A binder at this site had to cover nonpolar surface while accommodating the charged side chains around it. The target, an NADPH-dependent FMN reductase from Pseudomonadota, presented an alanine-rich helix face beside loops bearing proline and valine, with glutamate and arginine nearby. Burying nonpolar groups is generally favorable, whereas stripping water from a charge is costly unless a partner takes its place.

The target sequence was: MELLIVYHSRTGGSRAMAGAAAEAARAEAPTVLKTAADAGPEDLLRADGYLFCAPENLAALSGLMKEFFDRCYYPVLGRIEGRPYAQMICAGSDGEGAARQTARIATGWRLREVQPPLIVCTHAQTPEAILAQKTIPETELDRCRELGAAMAAGLSLGVF

The starting design, a 63-residue helical minibinder, was: NKEFERMREELRQLLEEISRDYEKAMREAGAKDKRAVELEFQEISRPKRKDVRKLHKAVRAAQ

Modelled complex:
Amino acid sequence: MELLIVYHSRTGGSRAMAGAAAEAARAEAPTVLKTAADAGPEDLLRADGYLFCAPENLAALSGLMKEFFDRCYYPVLGRIEGRPYAQMICAGSDGEGAARQTARIATGWRLREVQPPLIVCTHAQTPEAILAQKTIPETELDRCRELGAAMAAGLSLGVF
Amino acid sequence: NKEFERMREELRQLLEEISRDYEKAMREAGAKDKRAVELEFQEISRPKRKDVRKLHKAVRAAQ
Repeated sequence: MELLIVYHSRTGGSRAMAGAAAEAARAEAPTVLKTAADAGPEDLLRADGYLFCAPENLAALSGLMKEFFDRCYYPVLGRIEGRPYAQMICAGSDGEGAARQTARIATGWRLREVQPPLIVCTHAQTPEAILAQKTIPETELDRCRELGAAMAAGLSLGVF
Repeated sequence: NKEFERMREELRQLLEEISRDYEKAMREAGAKDKRAVELEFQEISRPKRKDVRKLHKAVRAAQ
């Protein structure tokens, strides 16, 4: 059983979150970590479950994470039904818009949302703070590790 | 052996409880209630996810 973690990150937040989840997940199951640009339909078909990690930009998924979904949606449609997923969002103050977009896409793929979305708010509200490199608190990275481990363990133990 | 298999079953049951309860609550929630369910289960499931990591570490050590 393999977990695929796909992430996009511009300012480092989602990269740190996805890295922490992958680190913990690898103790539990084979885990592939790829950027949205590098992941493709073959990665989705090969994996048994997914963890999507992206920033919220302008009340939505970041453009490059959305591009991953756009590029992969129809090539795998009907071929990954029933597979488990969860998501992590790095946001300034909300994250709901990005999380909802992911959930709607995943519903179209008939994926199972097996854990609630993990949204980490950085509270960046000025253009300078929004564009600056992000540091995610260790307490929040621990939440990402916990989610990654739960996803991987659920796959390896045949729960999902 | 038998203790190892029992610990693995306990881990499986814990993980199944976490995901099954969340999926059921989300299926039964109306559209406007889904965010409330997500927030509630984020709090409920976190201690259980911590227990998953601790139990799995114990399972590995018992091998």

All structures and binding changes here were computed by a model that judged predicted interfaces; none was measured. In each round, a script made one or more swaps in the best design so far, the incumbent.

Round 1 combined Y22F with R53S and ranked far lower than the starting design. On the binder's first helix, Y22 had hydrogen-bonded to target E113 and lain along the stretch from E113 to P116. On the second, R53 had rested against target E146 and A149. The variant could not be placed reliably. Losing the tyrosine hydroxyl or the arginine's reach may have mattered, but the two effects were not separated.

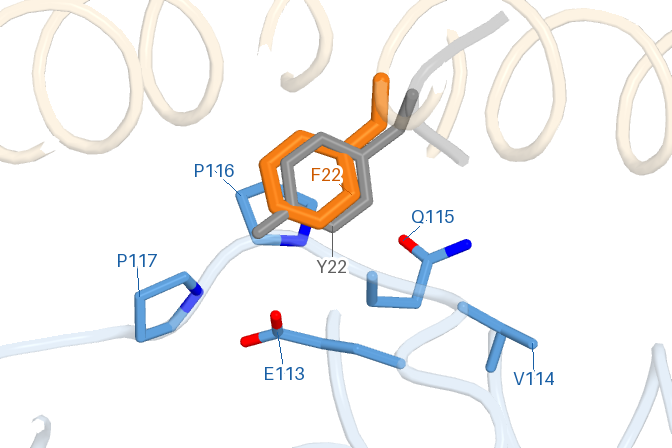
Y22F is shown near target E113 to P117, with the old side chain gray, the new one orange and target residues blue. Dashes in these pictures mark polar contacts in a single prediction; the text counts only contacts that most of the models share.

Round 2 made Q42L, and predicted binding was much stronger. Q42, on the binder's second helix, had touched target P116 and hydrogen-bonded to the backbone of P117. Leucine gave up that bond but kept the P116 contact, and probably suited the nonpolar proline ring better than an amide did. Elsewhere, binder R35 reached target I119 and binder H56 reached target A149, while some first-helix contacts fell away. This design became the incumbent.

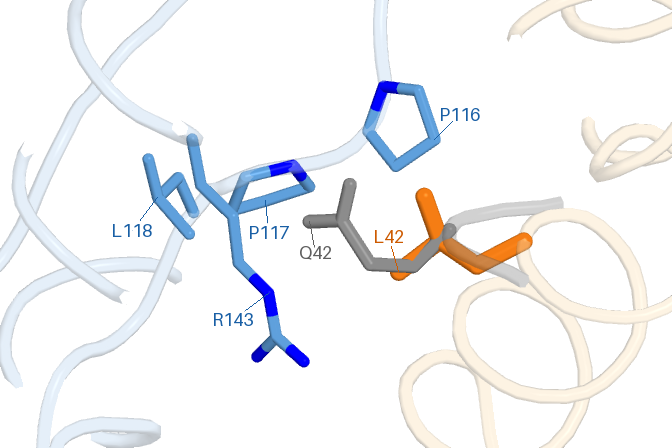
Q42L is shown with target P116, P117, L118 and R143.

In round 3, L15F and R49K together were predicted to be very harmful. Binder L15, on the first helix, had nestled against target A150, A153 and V159, while binder R49, on the second, only grazed target E146. No dependable binding arrangement emerged. An aromatic ring may have been too bulky for the leucine's space, although this pair alone could not establish that.

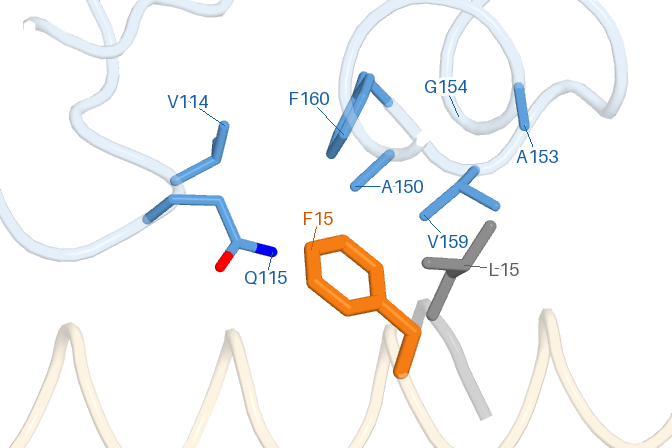
L15F is overlaid on the earlier pose, near target A150, A153, V159 and F160.

Round 4 tried R49F alone, which ranked far below the incumbent. Where arginine had brushed target E146, phenylalanine lay against Q115, E146 and A150. Binder S19 traded its contact with target V114 for a hydrogen bond to target R112, and binder R46 came close to the like charge of target R143. That repulsion, or covering a carboxylate with a nonpolar ring, might have outweighed the added packing.

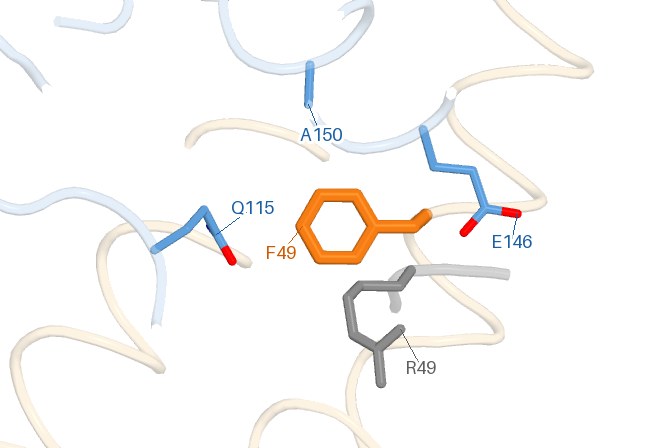
R49F is shown beside target Q115, E146 and A150.

Round 5 paired F41R with R60Y, and predicted binding became much weaker. Both swaps lay on the second helix. Arginine at 41 still touched target P116, but put a charged group where an aromatic ring had met the proline. Tyrosine at 60 lost the arginine's faint contact with target A27 and E28. Either change could have been costly, and a new salt bridge from binder E43 to target R143 did not compensate.

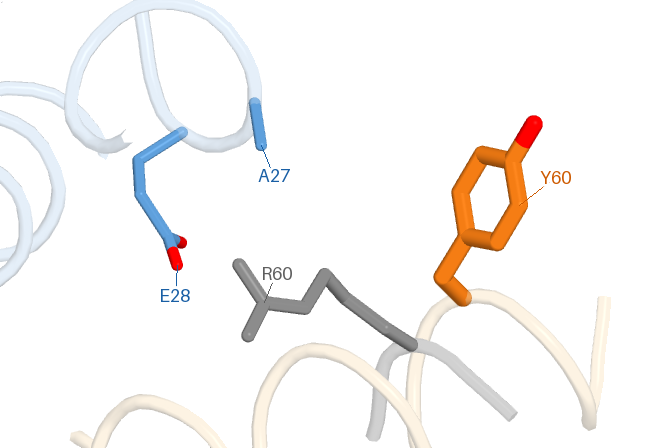
R60Y is shown with target A27 and E28.

Round 6 tested L15F by itself, and the design ranked far lower. Leucine had fitted against target A150, A153 and V159, but with phenylalanine the binder's position became uncertain. This swap was therefore enough to do the damage, plausibly because a broad, rigid ring could not sit so close to the target helix.

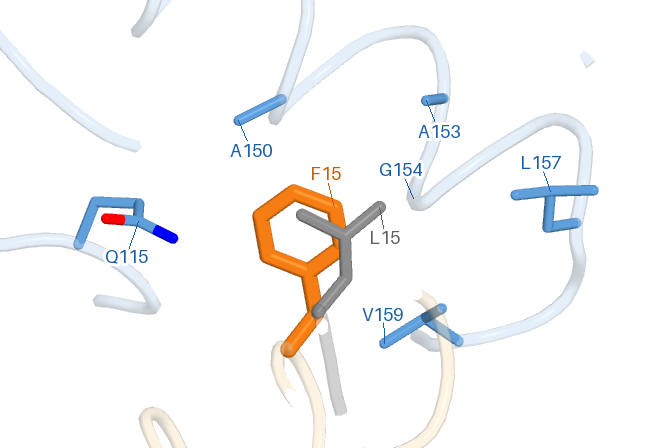
L15F is superimposed on the earlier pose, among target A150, A153, G154, L157 and V159.

The swaps of round 7, L15Y and S19D, were predicted to be strongly harmful. Binder L15 had occupied the same nonpolar patch, and binder S19, a turn along the helix, had touched target V114. There was no trustworthy complex from which to read new contacts. Tyrosine probably shared phenylalanine's size problem, and aspartate may have added an unwelcome charge beside the valine.

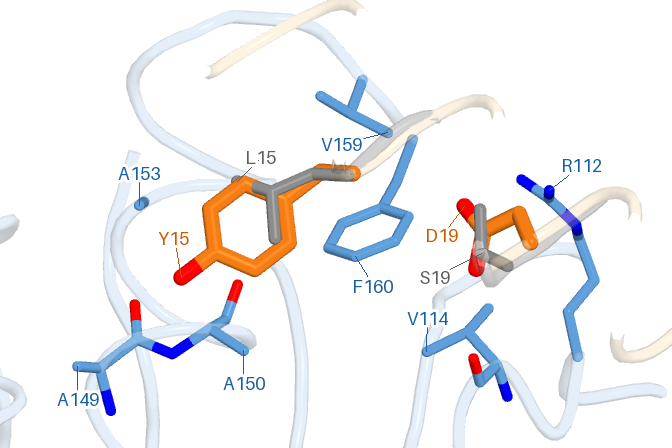
L15Y and S19D are overlaid on the earlier pose, near target R112, V114, A150, A153 and V159.

Round 8 introduced R8K and E16P and ranked much lower. Lysine skimmed target L157 just as arginine had, and proline kept the glutamate's contact with target V159, so the contacts did not explain the drop. Proline lacks the backbone hydrogen needed for helical hydrogen bonding and may have disturbed the first helix.

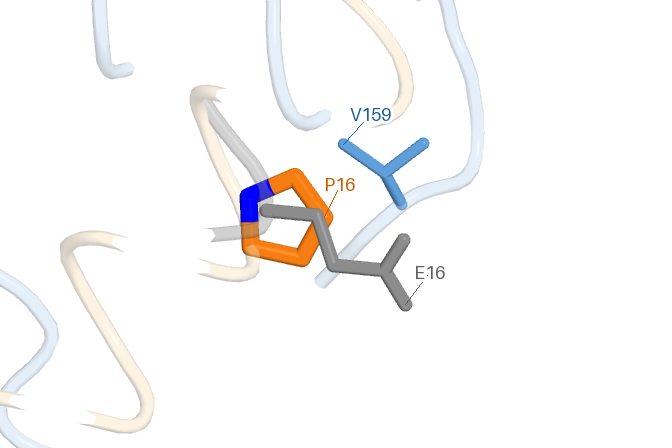
E16P is shown next to target V159.

With L15F and H56K in round 9, predicted binding was far weaker. Binder H56, late in the second helix, had hydrogen-bonded to target E28 and touched target A149. The variant had no well-defined place on the target. Since L15F had produced that result alone, little could be learned about lysine at 56.

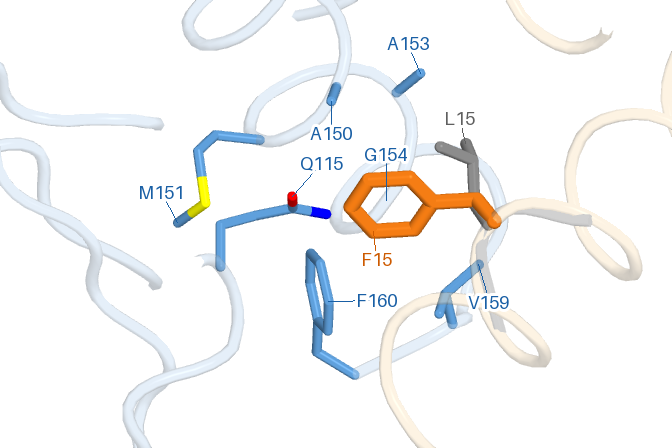
L15F is laid over the earlier pose, with target A150, M151, A153 and V159.

Round 10 brought K34F and E40K, a pair that ranked far lower. Neither second-helix position had made lasting contact with the target. The new phenylalanine reached target E96, A99, R100 and P117, while the lysine stayed unengaged. Meanwhile, binder R35 lost target I119 and binder S19 lost target V114. A ring in partly charged surroundings may have been a poor exchange for those contacts, though the charge reversal at 40 could also have contributed.

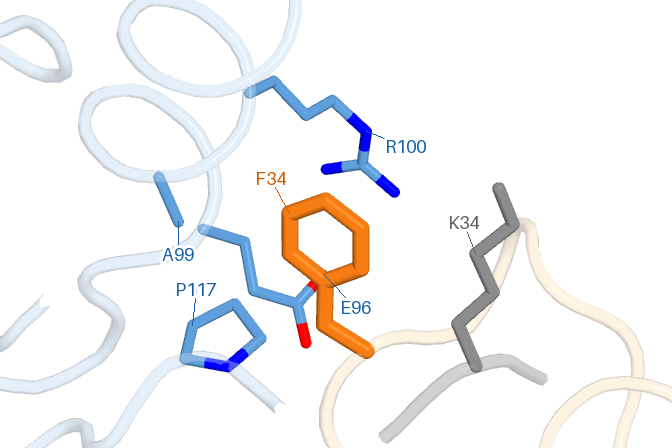
K34F is shown near target E96, A99, R100 and P117, with the old binder overlaid on the new pose.

In round 11, S45Y was predicted to be very harmful. Neither serine nor tyrosine at this second-helix position engaged the target consistently. Among the changes elsewhere, binder S19, F41 and H56 lost contact with target V114, P116 and A149, respectively, suggesting an indirect cost of the larger side chain.

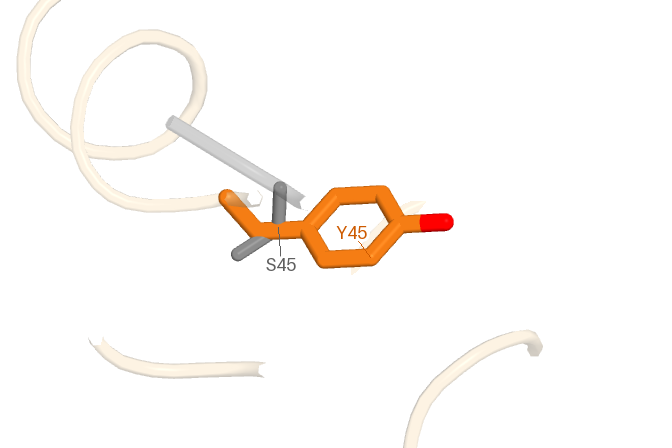
S45Y is shown with no target residue near enough to draw.

Round 12 combined R8I with R49F and ranked higher than the incumbent. Isoleucine at 8, like arginine, only brushed target L157. The binder shifted, however, and its F49 settled on target A150 and A153, in place of the arginine's glancing contact with target E146. Binder L15 left those alanines. They probably offered the ring a better surface than it had found in round 4. Because R49F alone had ranked far lower, the gain depended on R8I, whose own contacts did not reveal why. Both swaps were carried forward with Q42L.

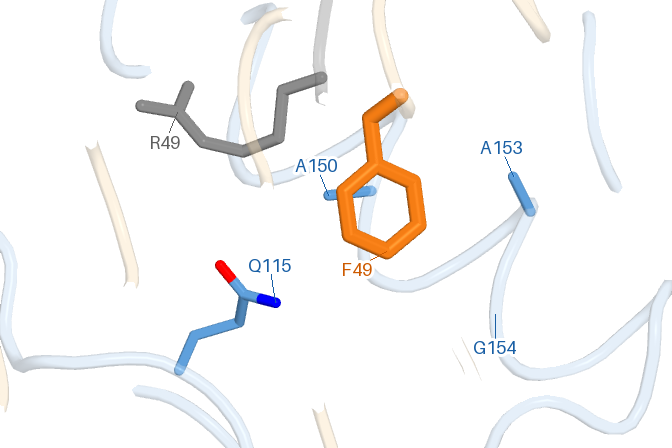
R49F is shown with target Q115, A150, A153 and G154, the old binder superimposed on the new pose.

Round 13 made L15F and E38L, and predicted binding weakened sharply. In the new incumbent, binder L15 touched only target V159, and binder E38, on the second helix, lay against target P116. As with every earlier aromatic swap at 15, no reliable complex was obtained. The ring was thus the likelier cause, leaving the effect of E38L unknown.

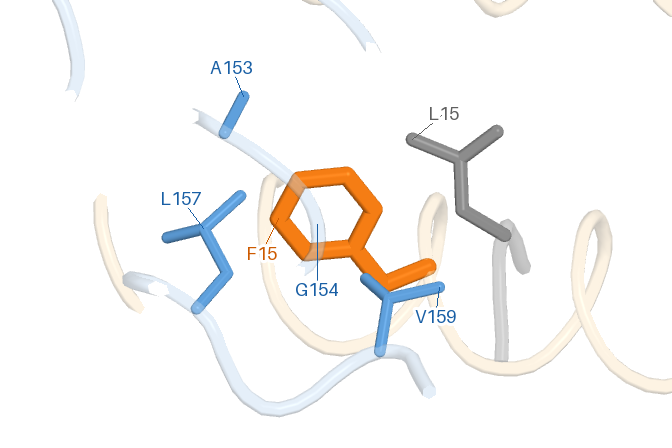
L15F is overlaid on the earlier pose, beside target A153, G154, L157 and V159.

E16R and F49K, in round 14, ranked far lower. Arginine at 16 made fuller contact with target V159 than glutamate had. Lysine at 49 left target A150 and A153, instead hydrogen-bonding to target Q115 and touching E146, and binder V52 lost target L157. The new polar contacts seemed not to repay the lost nonpolar packing, although neither swap was tested alone.

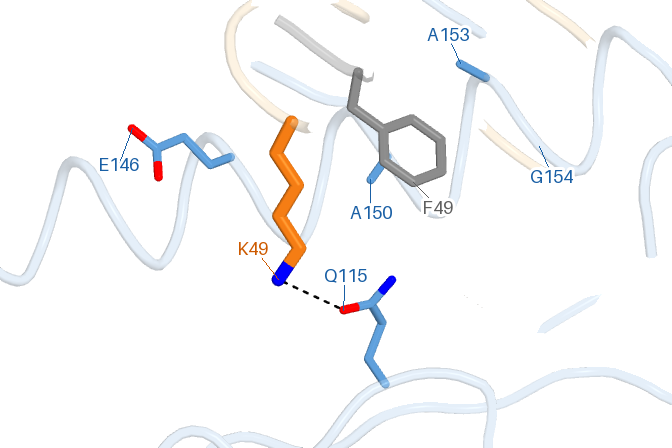
F49K is shown among target Q115, E146, A150 and A153.

Round 15 paired E38K with R53Q and was predicted to be highly harmful. Position 38 exchanged packing against target P116 for a salt bridge to target E96, and position 53 moved from target A149 to A150. The binder shifted, separating its F49 from target A153 and its V52 from target L157. Here too, a favorable charge pair may have been worth less than the packing given up.

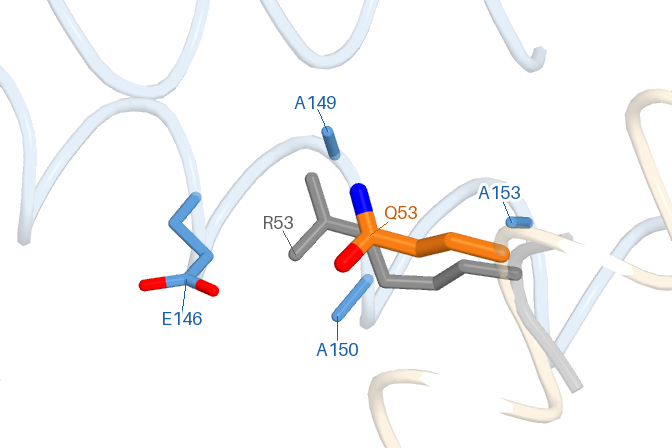
R53Q is shown near target E146, A149, A150 and A153, with the old binder laid over the new pose.

Round 16 made L14E and S45Y, and predicted binding was stronger. Position 14, on the first helix, had no persistent target contact before or after. The binder shifted, and tyrosine at 45 lay across target V114, Q115 and P116, where serine had made no stable contact. Binder I8 also closed onto target L157, while binder E23 lost its salt bridge to target R112. The ring's coverage of the loop plausibly helped, but given round 11, it appeared to need L14E, the swaps of round 12, or both. This design became the incumbent.

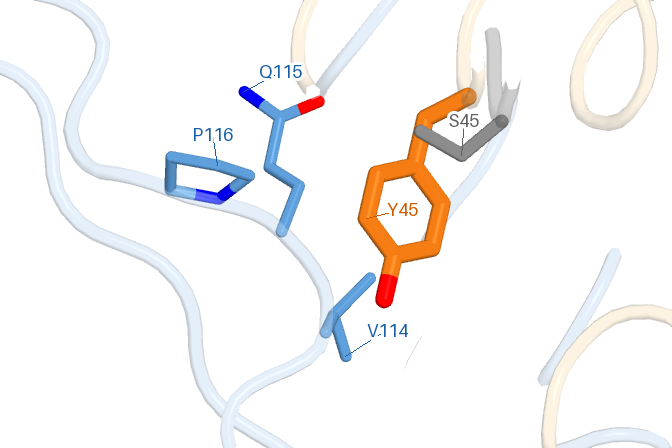
S45Y is shown with target V114, Q115 and P116, the old binder overlaid on the new pose.

The best design overall carried R8I, L14E, Q42L, S45Y and R49F. It ranked far higher than the start, and its interface was predicted with confidence.

Its sequence was: NKEFERMIEELRQELEEISRDYEKAMREAGAKDKRAVELEFLEIYRPKFKDVRKLHKAVRAAQ

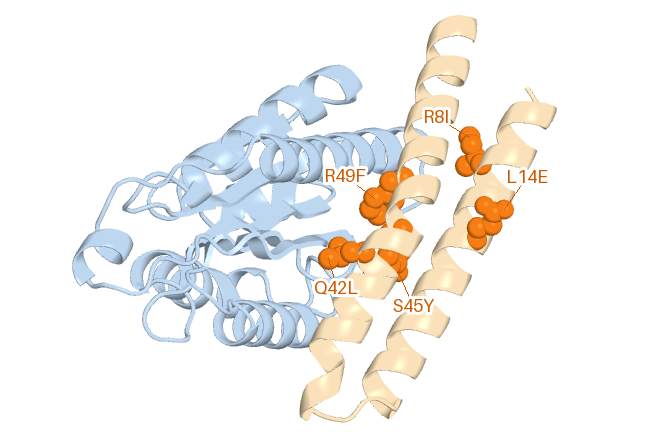
The whole final complex is shown with the target pale blue, the binder pale orange and the side chains changed from the start as orange spheres.

For this target, the predictions favored a nonpolar face along the binder's second helix. F41, L42 and Y45 gathered around target P116, with leucine at 42 the only gain traced to a single swap. Binder F49 spanned target V114, Q115, A150 and F160, while the aliphatic binder residues I8, L15, V52, L55 and V59 covered the patch around target A153, L157 and V159. The rings at 45 and 49 were favored only alongside other swaps and a shift in pose. Around this core, the best model paired binder R35 with target E96, binder E43 with target R143, binder R46 with target E146, and binder R53 and H56 with target E28.

The predictions argued most clearly against an aromatic ring at binder position 15, where leucine was preferred. On the weaker evidence of paired swaps, they also disfavored proline within the first helix and positive charges at binder positions 41 and 49. Overall, they favored keeping the nonpolar packing intact over trading it for an extra salt bridge or hydrogen bond.